Mutations in an antibody Fv modelled against a reactive intermediate/imine deaminase

The starting design is an antibody Fv whose heavy chain (HC) and light chain (LC) sit mainly on surface loops of the target, a reactive intermediate/imine deaminase. All structures, and all gains, losses or ties in binding, are computed rather than measured.

Target: MEFITATEAPAAIGPYSHAVVRNGLAYCSGALPLDPASMALVDGIEGQSEQVIKNMTAVLEAAGSSLNKVVKTTIFLSDMGDFPVVNRVYAAAFGEHKPARSTVQVAALPLGALIEIECIAEVE

Starting design: VH: EVQLVESGGGVVQPGGSLRLSCAASGFTFDLYLMSWIRQAPGKGLEWVSGIFPGSDKGYYRDSVKGRFTISRDNSRKTLYLQMNSLRAEDTAVYYCARPSDENPYSRNLAYWGQGTTVTVSS VL: DIVMTQTPLSLPVTPGEPASISCRSNQDLKDSNGDNMLEWYLQKPGQSPRLLIYKASTRASGVPDRFSGSGAGTDFTLRISRVEAEDVGVYYCMQSRQLPFTFGQGTKVDIK

The predicted pose of the binder on its target:
């Protein structure tokens, strides 16, 4: 079992790893839309969606994976009304790759984030 | 009772090194953002560095990047600041600080140590 | 970096009278929750700083209710409704919206 820390992603803000690799899979912690240098949430749902995917990509790369190896995503939203914006940003980032996906609205996200995405990906 | 006790200050020549320690007790150390703040003689407060819970990644003000390294040892409940290539402008009282509660997202500075003095002079 | 500007830098006071200190940032301090990430600290002579107010208006534990914070966005005020002799010291605002956290220059409150 390998515990992953991605230097290009925001520092973990609790007792967890960015990802855990086991049996050829990376189990990634939910990515928050923090700027890695300032540790501030970026403004607005479009910017947050872009930043979450950047942060998730950094974790995947540190684990020896990439967006095109993602098998499952789970999208957490503070407001389901944001889904159309999130879906556009997500589609642009994943392109022709289509992981299994869940999208749910939650009561709150850390730091008042509008979006969080976790994923599971293959590691070769 | 929450306690933070800094140590490791002293007098050092420019270009020298010091390692500051902050011994923590009375709380679950590894759940908190920990910060170093300094105050030069007769001057205001200046945030120097911070380290989030469960992480080895330190954050720094620009003037100390590359010279200072923050770290934590959760088993010893101790925060460290390794200071290299010290300059006269690093002369200050150095405090460690902790947020008000166990919320891992708290960013205030509710508990402070008494400080340790670093003097950089020829 | 976010720049925090305090006014006045020196504030002579008479005990029993109200006092106010202003803090202005060059960037919006409101986070996605609507919280204003602004703190006030008091450093009494010869002591470590003490947290008074966080999230612009929430009093820290054990802080007397004569201290109150207000403001939003870029403009913030600390008020002391009735100054006491023990309130002398240097008051600092700090933003915690983003790293690096940054303080104002300080306001020295002293008895006339």
């Amino acid at each position: 079992m390998e515990f992953i820390t991605a230097t290009e992603a925001p520092a973990a803000i609790g007792p967890y790893s960015h990802a855990v690799v086991r049996n050829g899979l990376a189990y990634c912690s939910g990515a928050l839309p923090l700027d890695p240098a300032s540790m501030a949430l970026v403004d607005g749902i479009e910017g947050q969606s872009e930043q979450v995917i950047k942060n998730m990509t950094a974790v995947l790369e540190a684990a020896g994976s990439s967006l095109n190896k993602v098998v499952k995503t789970t999208i957490f939203l503070s407001d389901m009304g944001d889904f159309p914006v999130v879906n556009r940003v997500y589609a642009a980032a994943f392109g022709e790759h289509k992981p299994a996906r869940s999208t749910v609205q939650v009561a709150a996200l850390p730091l008042g984030a509008l979006i969080e995405i976790e994923c599971i990906a293959e590691v070769e | 009772e929450v306690q933070l006790v800094e140590s490791g200050g002293g007098v050092v020549q420019p270009g020298g090194s010091l390692r500051l320690s902050c011994a923590a007790s009375g709380f679950t150390f590894d759940l908190y953002l920990m910060s170093w703040i300094r105050q030069a003689p007769g001057k205001g407060l200046e945030w120097v560095s911070g380290i989030f819970p469960g992480s080895d990644k330190g954050y720094y003000r620009d003037s100390v990047k590359g010279r200072f390294t923050i770290s934590r040892d959760n088993s010893r409940k101790t925060l460290y600041l390794q200071m290299n290539s010290l300059r006269a402008e690093d002369t200050a009282v150095y405090y460690c600080a902790r947020p008000s509660d166990e919320n891992p997202y708290s960013r205030n500075l509710a508990y402070w140590g008494q400080g340790t003095t670093v003097t950089v002079s020829s | 970096d976010i720049v925090m500007t305090q006014t006045p830098l020196s504030l002579p006071v008479t005990p029993g009278e109200p006092a106010s200190i202003s803090c202005r940032s060059n960037q919006d301090l409101k986070d996605s929750n609507g919280d204003n990430m602004l703190e006030w600290y008091l450093q009494k002579p010869g002591q470590s700083p003490r947290l008074l107010i966080y999230k612009a208006s929430t009093r820290a534990s054990g802080v007397p209710d004569r201290f109150s914070g207000s403001g939003a966005g870029t403009d913030f005020t600390l008020r002391i409704s009735r100054v006491e002799a023990e309130d002398v010291g240097v008051y600092y605002c700090m933003q915690s919206r983003q790293l690096p956290f940054t303080f104002g220059q300080g306001t020295k409150v002293d008895i006339k």

Numbering is sequential along each chain, and residues without an HC or LC label belong to the target. CDR-H2 lies along the loop around Ala11 and Ile13, while CDR-H3 reaches Met39, Pro110 and Leu111. CDR-L1 meets Gln48 and Gly112, and CDR-L3 rests on Ser38 and Met39. Each candidate is compared with the template, the best design so far.

The first candidate combines HC Y59W, HC Y105W and LC S32T. HC Tyr59 hydrogen-bonds to the backbone of Ala11 and Pro36 and packs on Ala11 and Met39. HC Tyr105 lies against Ile13, Pro110 and Leu111, and LC Ser32 bonds to Gln48 and touches Gly112. The variant shows much poorer predicted binding, and no reliable pose emerges. Tryptophan is bulkier and lacks tyrosine's hydroxyl, but no single mutation can be blamed.

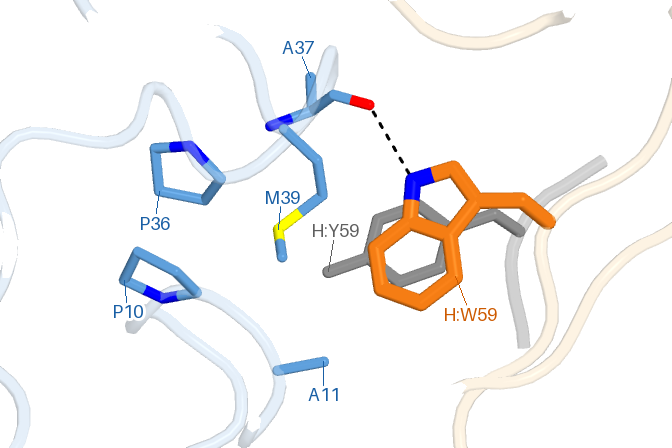
HC Y59W near Ala11, Pro36 and Met39, with the old side chain gray, the new one orange and target residues blue. Throughout, dashed lines are the polar contacts of just the one model drawn; the discussion ignores those that don't recur across predictions.

The next carries LC S32V, N33T and R97L. Beside LC Ser32 and its bond to Gln48, LC Asn33 grazes Leu111 and Gly112, while LC Arg97 brushes Ala40, Leu41 and Asp43. This variant probably binds far worse, as the model cannot place it confidently. Valine cannot make the serine's hydrogen bond, and leucine removes a positive charge near Asp43. Either loss could contribute.

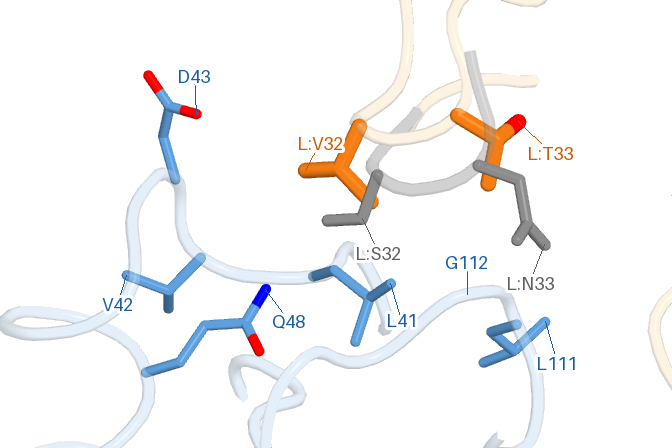
LC S32V and N33T near Gln48, Leu111 and Gly112.

HC Y59H, HC R107L and LC N33L replace the tyrosine bridging Ala11 and Pro36, an arginine bonded to the Met39 backbone, and the lightly engaged asparagine. Predicted binding is much weaker than the template's, with no dependable arrangement of the complex. Histidine may be too short for the tyrosine's bonds, and leucine cannot supply the arginine's.

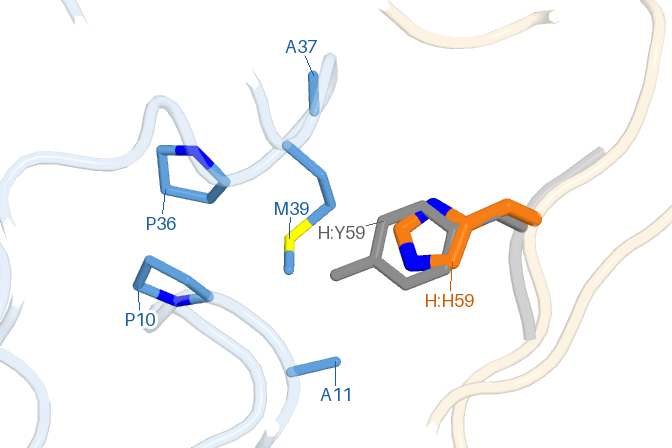
HC Y59H near Ala11, Pro36 and Met39.

Another candidate joins HC K57L, Y59F and Y105I. HC Lys57 hydrogen-bonds to the Thr7 backbone, and the tyrosines contact the Ala11 and Leu111 regions. The computed verdict is a severely impaired binder whose position is uncertain. Phenylalanine keeps the ring but drops the hydroxyl, and leucine drops the amine, so lost bonds to the target backbone are a plausible cause.

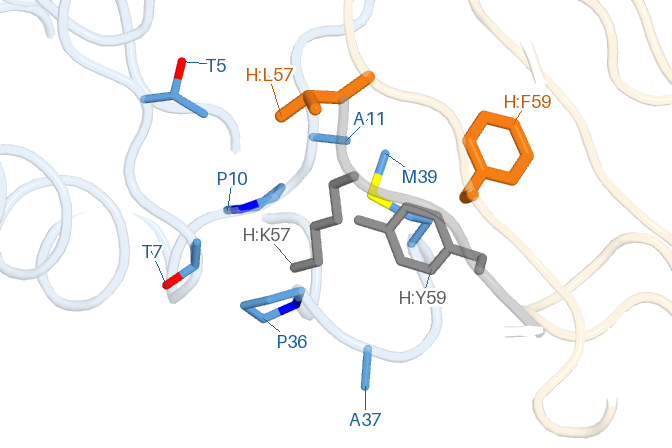
HC Y59F and K57L near Thr7, Ala11 and Pro36.

HC F52L, Y59W and Y105I alter the same tyrosines along with HC Phe52, which packs on Ala11, Ile13 and Met39. Together they appear to impair modelled binding greatly, leaving no trustworthy pose. Aliphatic side chains may cover Ile13 less well than the rings do. Every candidate replacing HC Tyr59 has fared badly, although each carries other mutations.

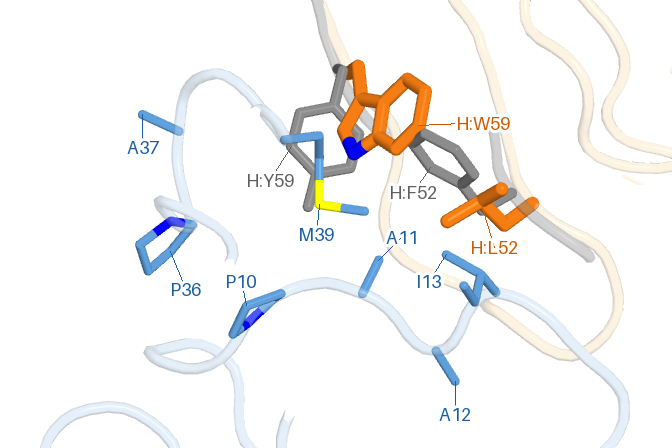
HC Y59W and F52L, laid onto the earlier design's pose, near Ala11, Ile13 and Met39.

HC R107L is then tested alone, replacing the arginine that bonds to the Met39 backbone. Should it be made, recognition is predicted to deteriorate sharply, and the Fv finds no clear placement. The arginine's long reach and hydrogen-bond donors probably anchor CDR-H3 in a way leucine cannot. This mutation could by itself explain the earlier result with HC Y59H and LC N33L.

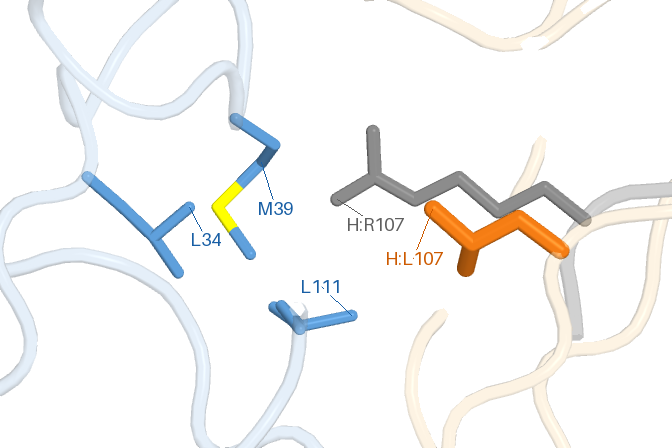
HC R107L near Leu34, Met39 and Leu111.

The following candidate has HC P53T, LC S32T and LC L99Y. HC Pro53 packs on Ile13 and Gly14, and LC Ser32 bonds to Gln48. LC Leu99 rests on Ser38 and Met39, with a backbone-to-backbone bond to Ser38. The variant shows poorer predicted binding. HC Thr53 keeps only the Gly14 contact, and LC Thr32 gives up Gln48 for packing on Leu41 and a bond to the Gly112 backbone. LC Tyr99 preserves the leucine's contacts, and HC Lys57 gains a bond to the Pro36 backbone. The losses at Ile13 and Gln48 seem to outweigh the gains.

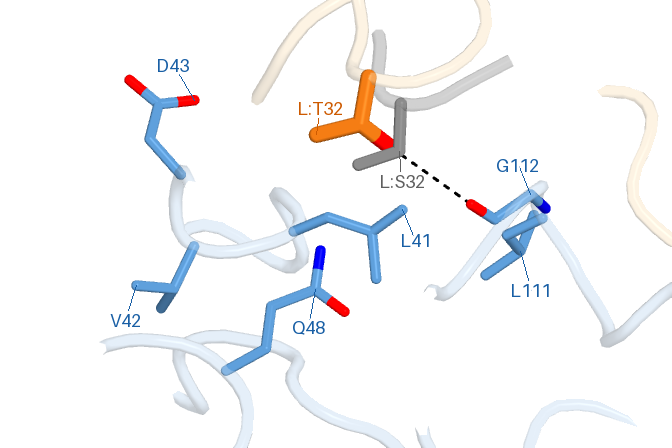
LC S32T near Leu41, Gln48 and Gly112.

HC L31S, F52N and G54T change a leucine lying on Pro15, the phenylalanine over Ile13, and a glycine that skims Ala12, Gly14 and Tyr16. The variant probably binds much worse, with no convincing modelled complex. Small polar groups likely cover this nonpolar stretch poorly, and threonine may crowd the glycine's position.

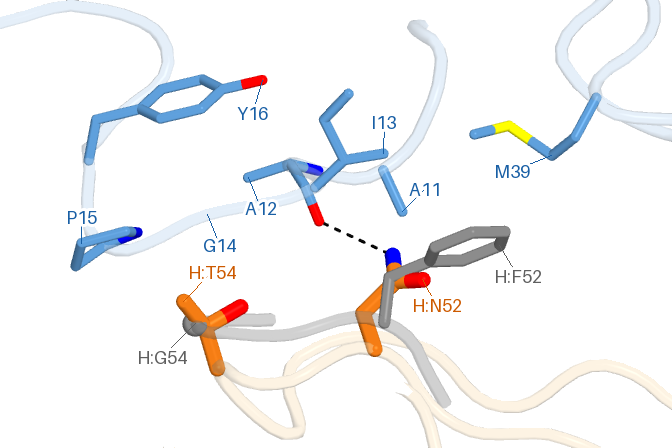
HC F52N and G54T near Ala11, Ile13, Gly14 and Met39.

HC S55G, HC Y105E and LC K30R come next. HC Ser55 touches Ala11, HC Tyr105 covers Ile13, Pro110 and Leu111, and LC Lys30 has no stable contact. Predicted binding is stronger than the template's, and all three mutations are carried forward. HC Glu105 keeps Pro110 and Leu111 but loses Ile13, while HC Gly55 and LC Arg30 make no lasting contact. These contacts do not explain the gain, though glycine might let CDR-H2 turn more easily.

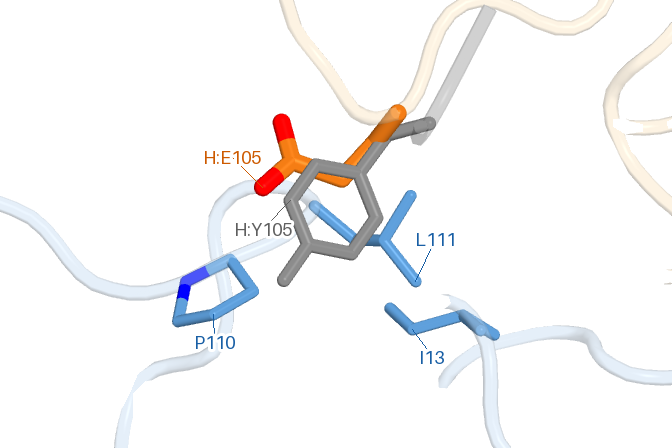
HC Y105E near Ile13, Pro110 and Leu111.

On this template, HC P53I, E105Y and R107V replace the proline on Ile13 and Gly14, the glutamate on Pro110 and Leu111, and the arginine bonded to Met39. The computed verdict is a greatly impaired binder without a settled pose. Like leucine, valine cannot make the arginine's bond, which may suffice to explain the result. Losing proline could also loosen CDR-H2.

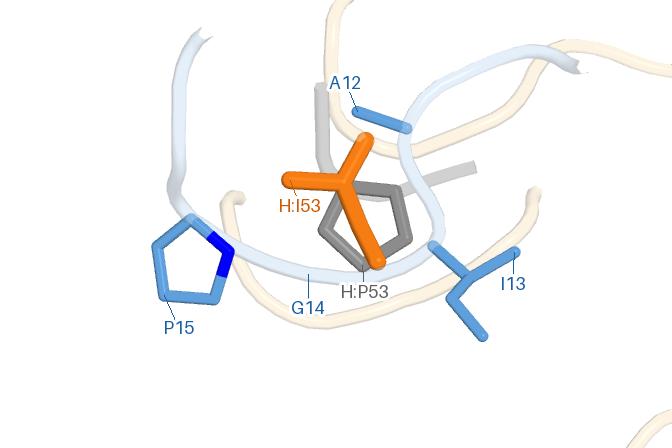
HC P53I near Ala12, Ile13 and Gly14.

A further candidate combines HC L31R, HC P53G and LC R97A. The HC leucine and proline cover Ile13 to Pro15, and LC Arg97 now bonds to the Leu41 backbone and forms a salt bridge with Asp43. The set appears to impair predicted binding. All three new residues merely graze the target, and HC Phe52 loses Ala11, although HC Asp56 picks up Ala11 and a bond to the Ala12 backbone. Thinner packing and the missing salt bridge are likely costs.

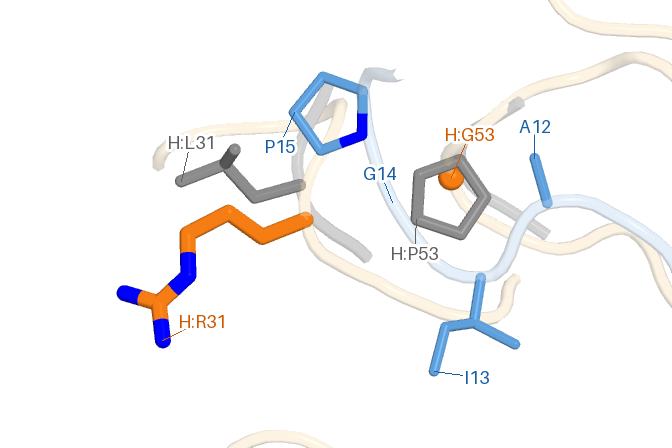
HC P53G and L31R near Ile13, Gly14 and Pro15.

HC D56E, S100N and E105Y alter an aspartate resting on Thr5, a serine with no steady contact, and the glutamate on Pro110 and Leu111. Should they be made, recognition is expected to improve, so this candidate becomes the template. HC Glu56 stays on Thr5, HC Asn100 makes no stable contact, and HC Tyr105 regains Ile13. The ring plausibly suits this nonpolar patch better than a carboxylate, but its effect is not isolated, and the earlier gain came with glutamate here.

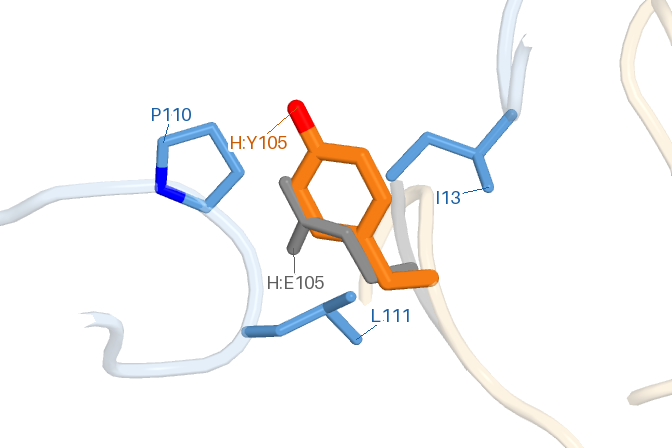
HC E105Y near Ile13, Pro110 and Leu111.

HC G54D alone replaces a glycine whose backbone now hydrogen-bonds to that of Ala12. The variant shows poorer predicted binding. HC Asp54 packs on Ala12 and still bonds to its backbone, but the direct backbone pairing is gone. This close approach probably favors having no side chain, which also fits the earlier threonine result.

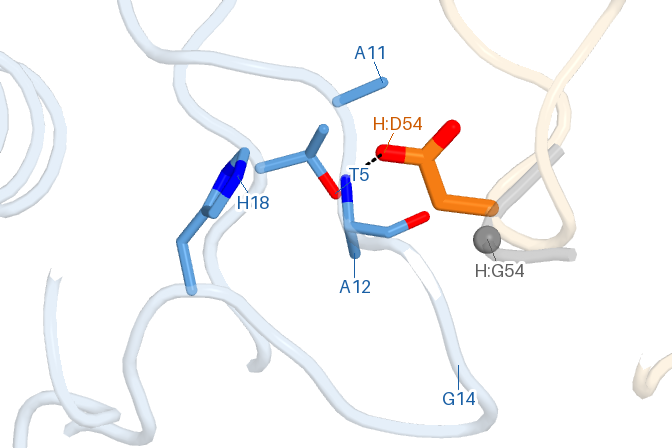
HC G54D near Ala11, Ala12 and Gly14.

LC D31L alone replaces an aspartate that only grazes Leu111. The variant is predicted to bind far better and becomes the template. LC Leu31 packs on Leu41 and Leu111, and its neighbors gain contacts too: HC Arg107 with Leu111, LC Ser32 with Leu114 and LC Arg97 with Leu41. Exchanging a charge for a hydrophobic side chain probably completes a nonpolar cluster and draws the surrounding loops closer.

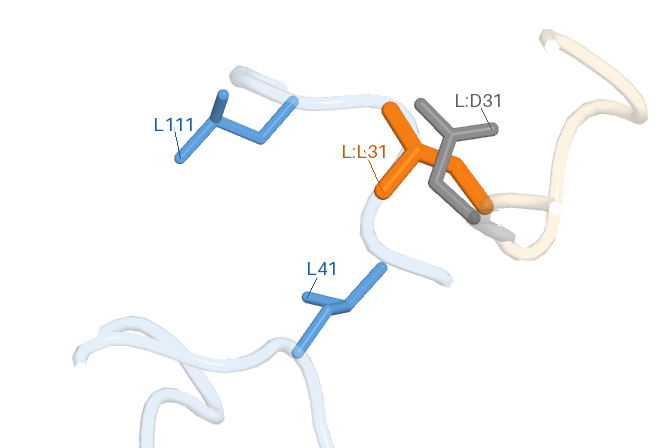
LC D31L near Leu41 and Leu111.

LC L31A shortens the side chain packed on Leu41 and Leu111. Modelled binding is much weaker than the template's. LC Ala31 scarcely reaches Leu111, and packing is lost between HC Arg107 and Leu111, LC Arg97 and Leu41, and LC Gln98 and Ala40. A new backbone bond between HC Gly54 and Gly14 does not compensate. The site evidently needs nonpolar bulk as well as the absence of charge.

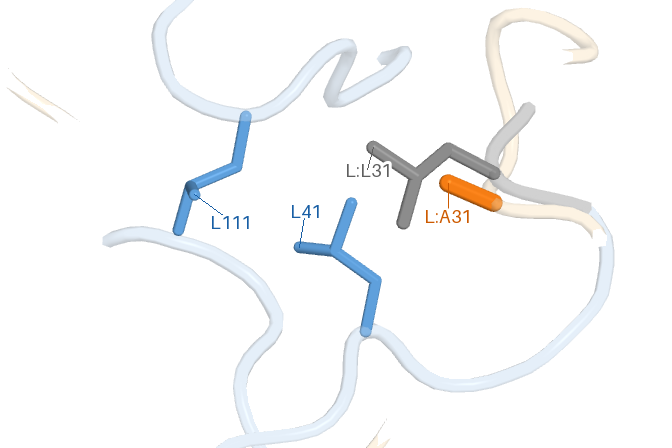
LC L31A near Leu41 and Leu111.

HC E56D, LC L31D and LC L99I are then combined. HC Glu56 touches Thr5 and bonds to the Ala12 backbone, LC Leu31 packs on Leu41 and Leu111, and LC Leu99 rests on Ser38 and Met39. The computed verdict is an impaired binder. HC Asp56 keeps its bond but shifts from Thr5 to Ala11, and LC Ile99 retains the leucine's contacts. LC Asp31 only skims Leu111, with the same surrounding losses and gain as alanine, making it the likeliest cause.

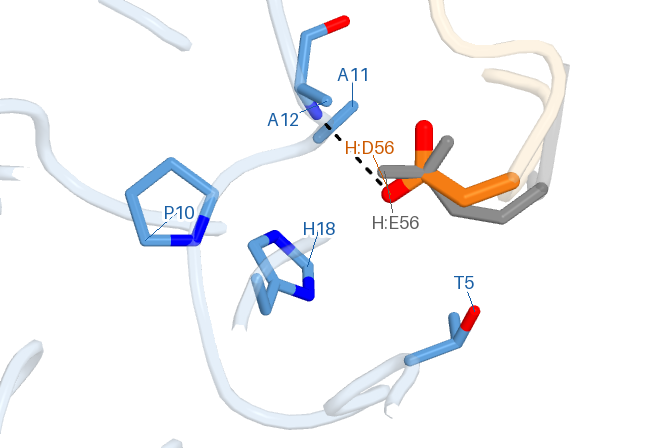
HC E56D near Thr5, Ala11 and Ala12.

The best design overall is the LC D31L candidate, which has a confidently modelled interface and is predicted to bind far better than the start. It carries HC S55G, D56E and S100N with LC K30R and D31L, and HC Tyr105 is restored.

Final design: VH: EVQLVESGGGVVQPGGSLRLSCAASGFTFDLYLMSWIRQAPGKGLEWVSGIFPGGEKGYYRDSVKGRFTISRDNSRKTLYLQMNSLRAEDTAVYYCARPNDENPYSRNLAYWGQGTTVTVSS VL: DIVMTQTPLSLPVTPGEPASISCRSNQDLRLSNGDNMLEWYLQKPGQSPRLLIYKASTRASGVPDRFSGSGAGTDFTLRISRVEAEDVGVYYCMQSRQLPFTFGQGTKVDIK

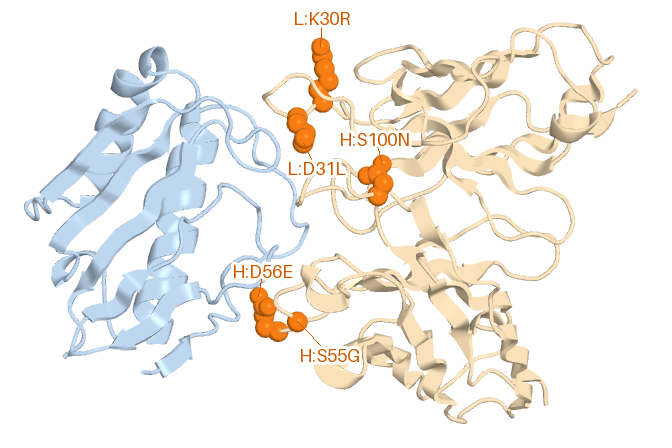
The final complex, with the target pale blue, the binder pale orange and side chains that differ from the start as orange spheres.

For this target, the predictions favor nonpolar packing supported by hydrogen bonds to exposed loop backbone. Single mutations give the clearest evidence: a leucine-sized hydrophobe at LC 31 against Leu41 and Leu111, arginine at HC 107 reaching the Met39 backbone, and glycine at HC 54 beside Ala12. Combined mutations suggest keeping HC Leu31, Phe52 and Pro53 over Ala11 to Pro15, HC Lys57 and Tyr59 as donors to the target backbone, LC Ser32 at Gln48 and LC Arg97 at Asp43. HC 105 accepts tyrosine or glutamate, with tyrosine also covering Ile13, and LC 99 keeps its contacts as leucine, isoleucine or tyrosine, though neither replacement appears in an improved candidate. The predictions disfavor trading these hydrogen-bonding side chains for hydrophobes, adding a side chain at HC 54, and placing a small or acidic residue at LC 31.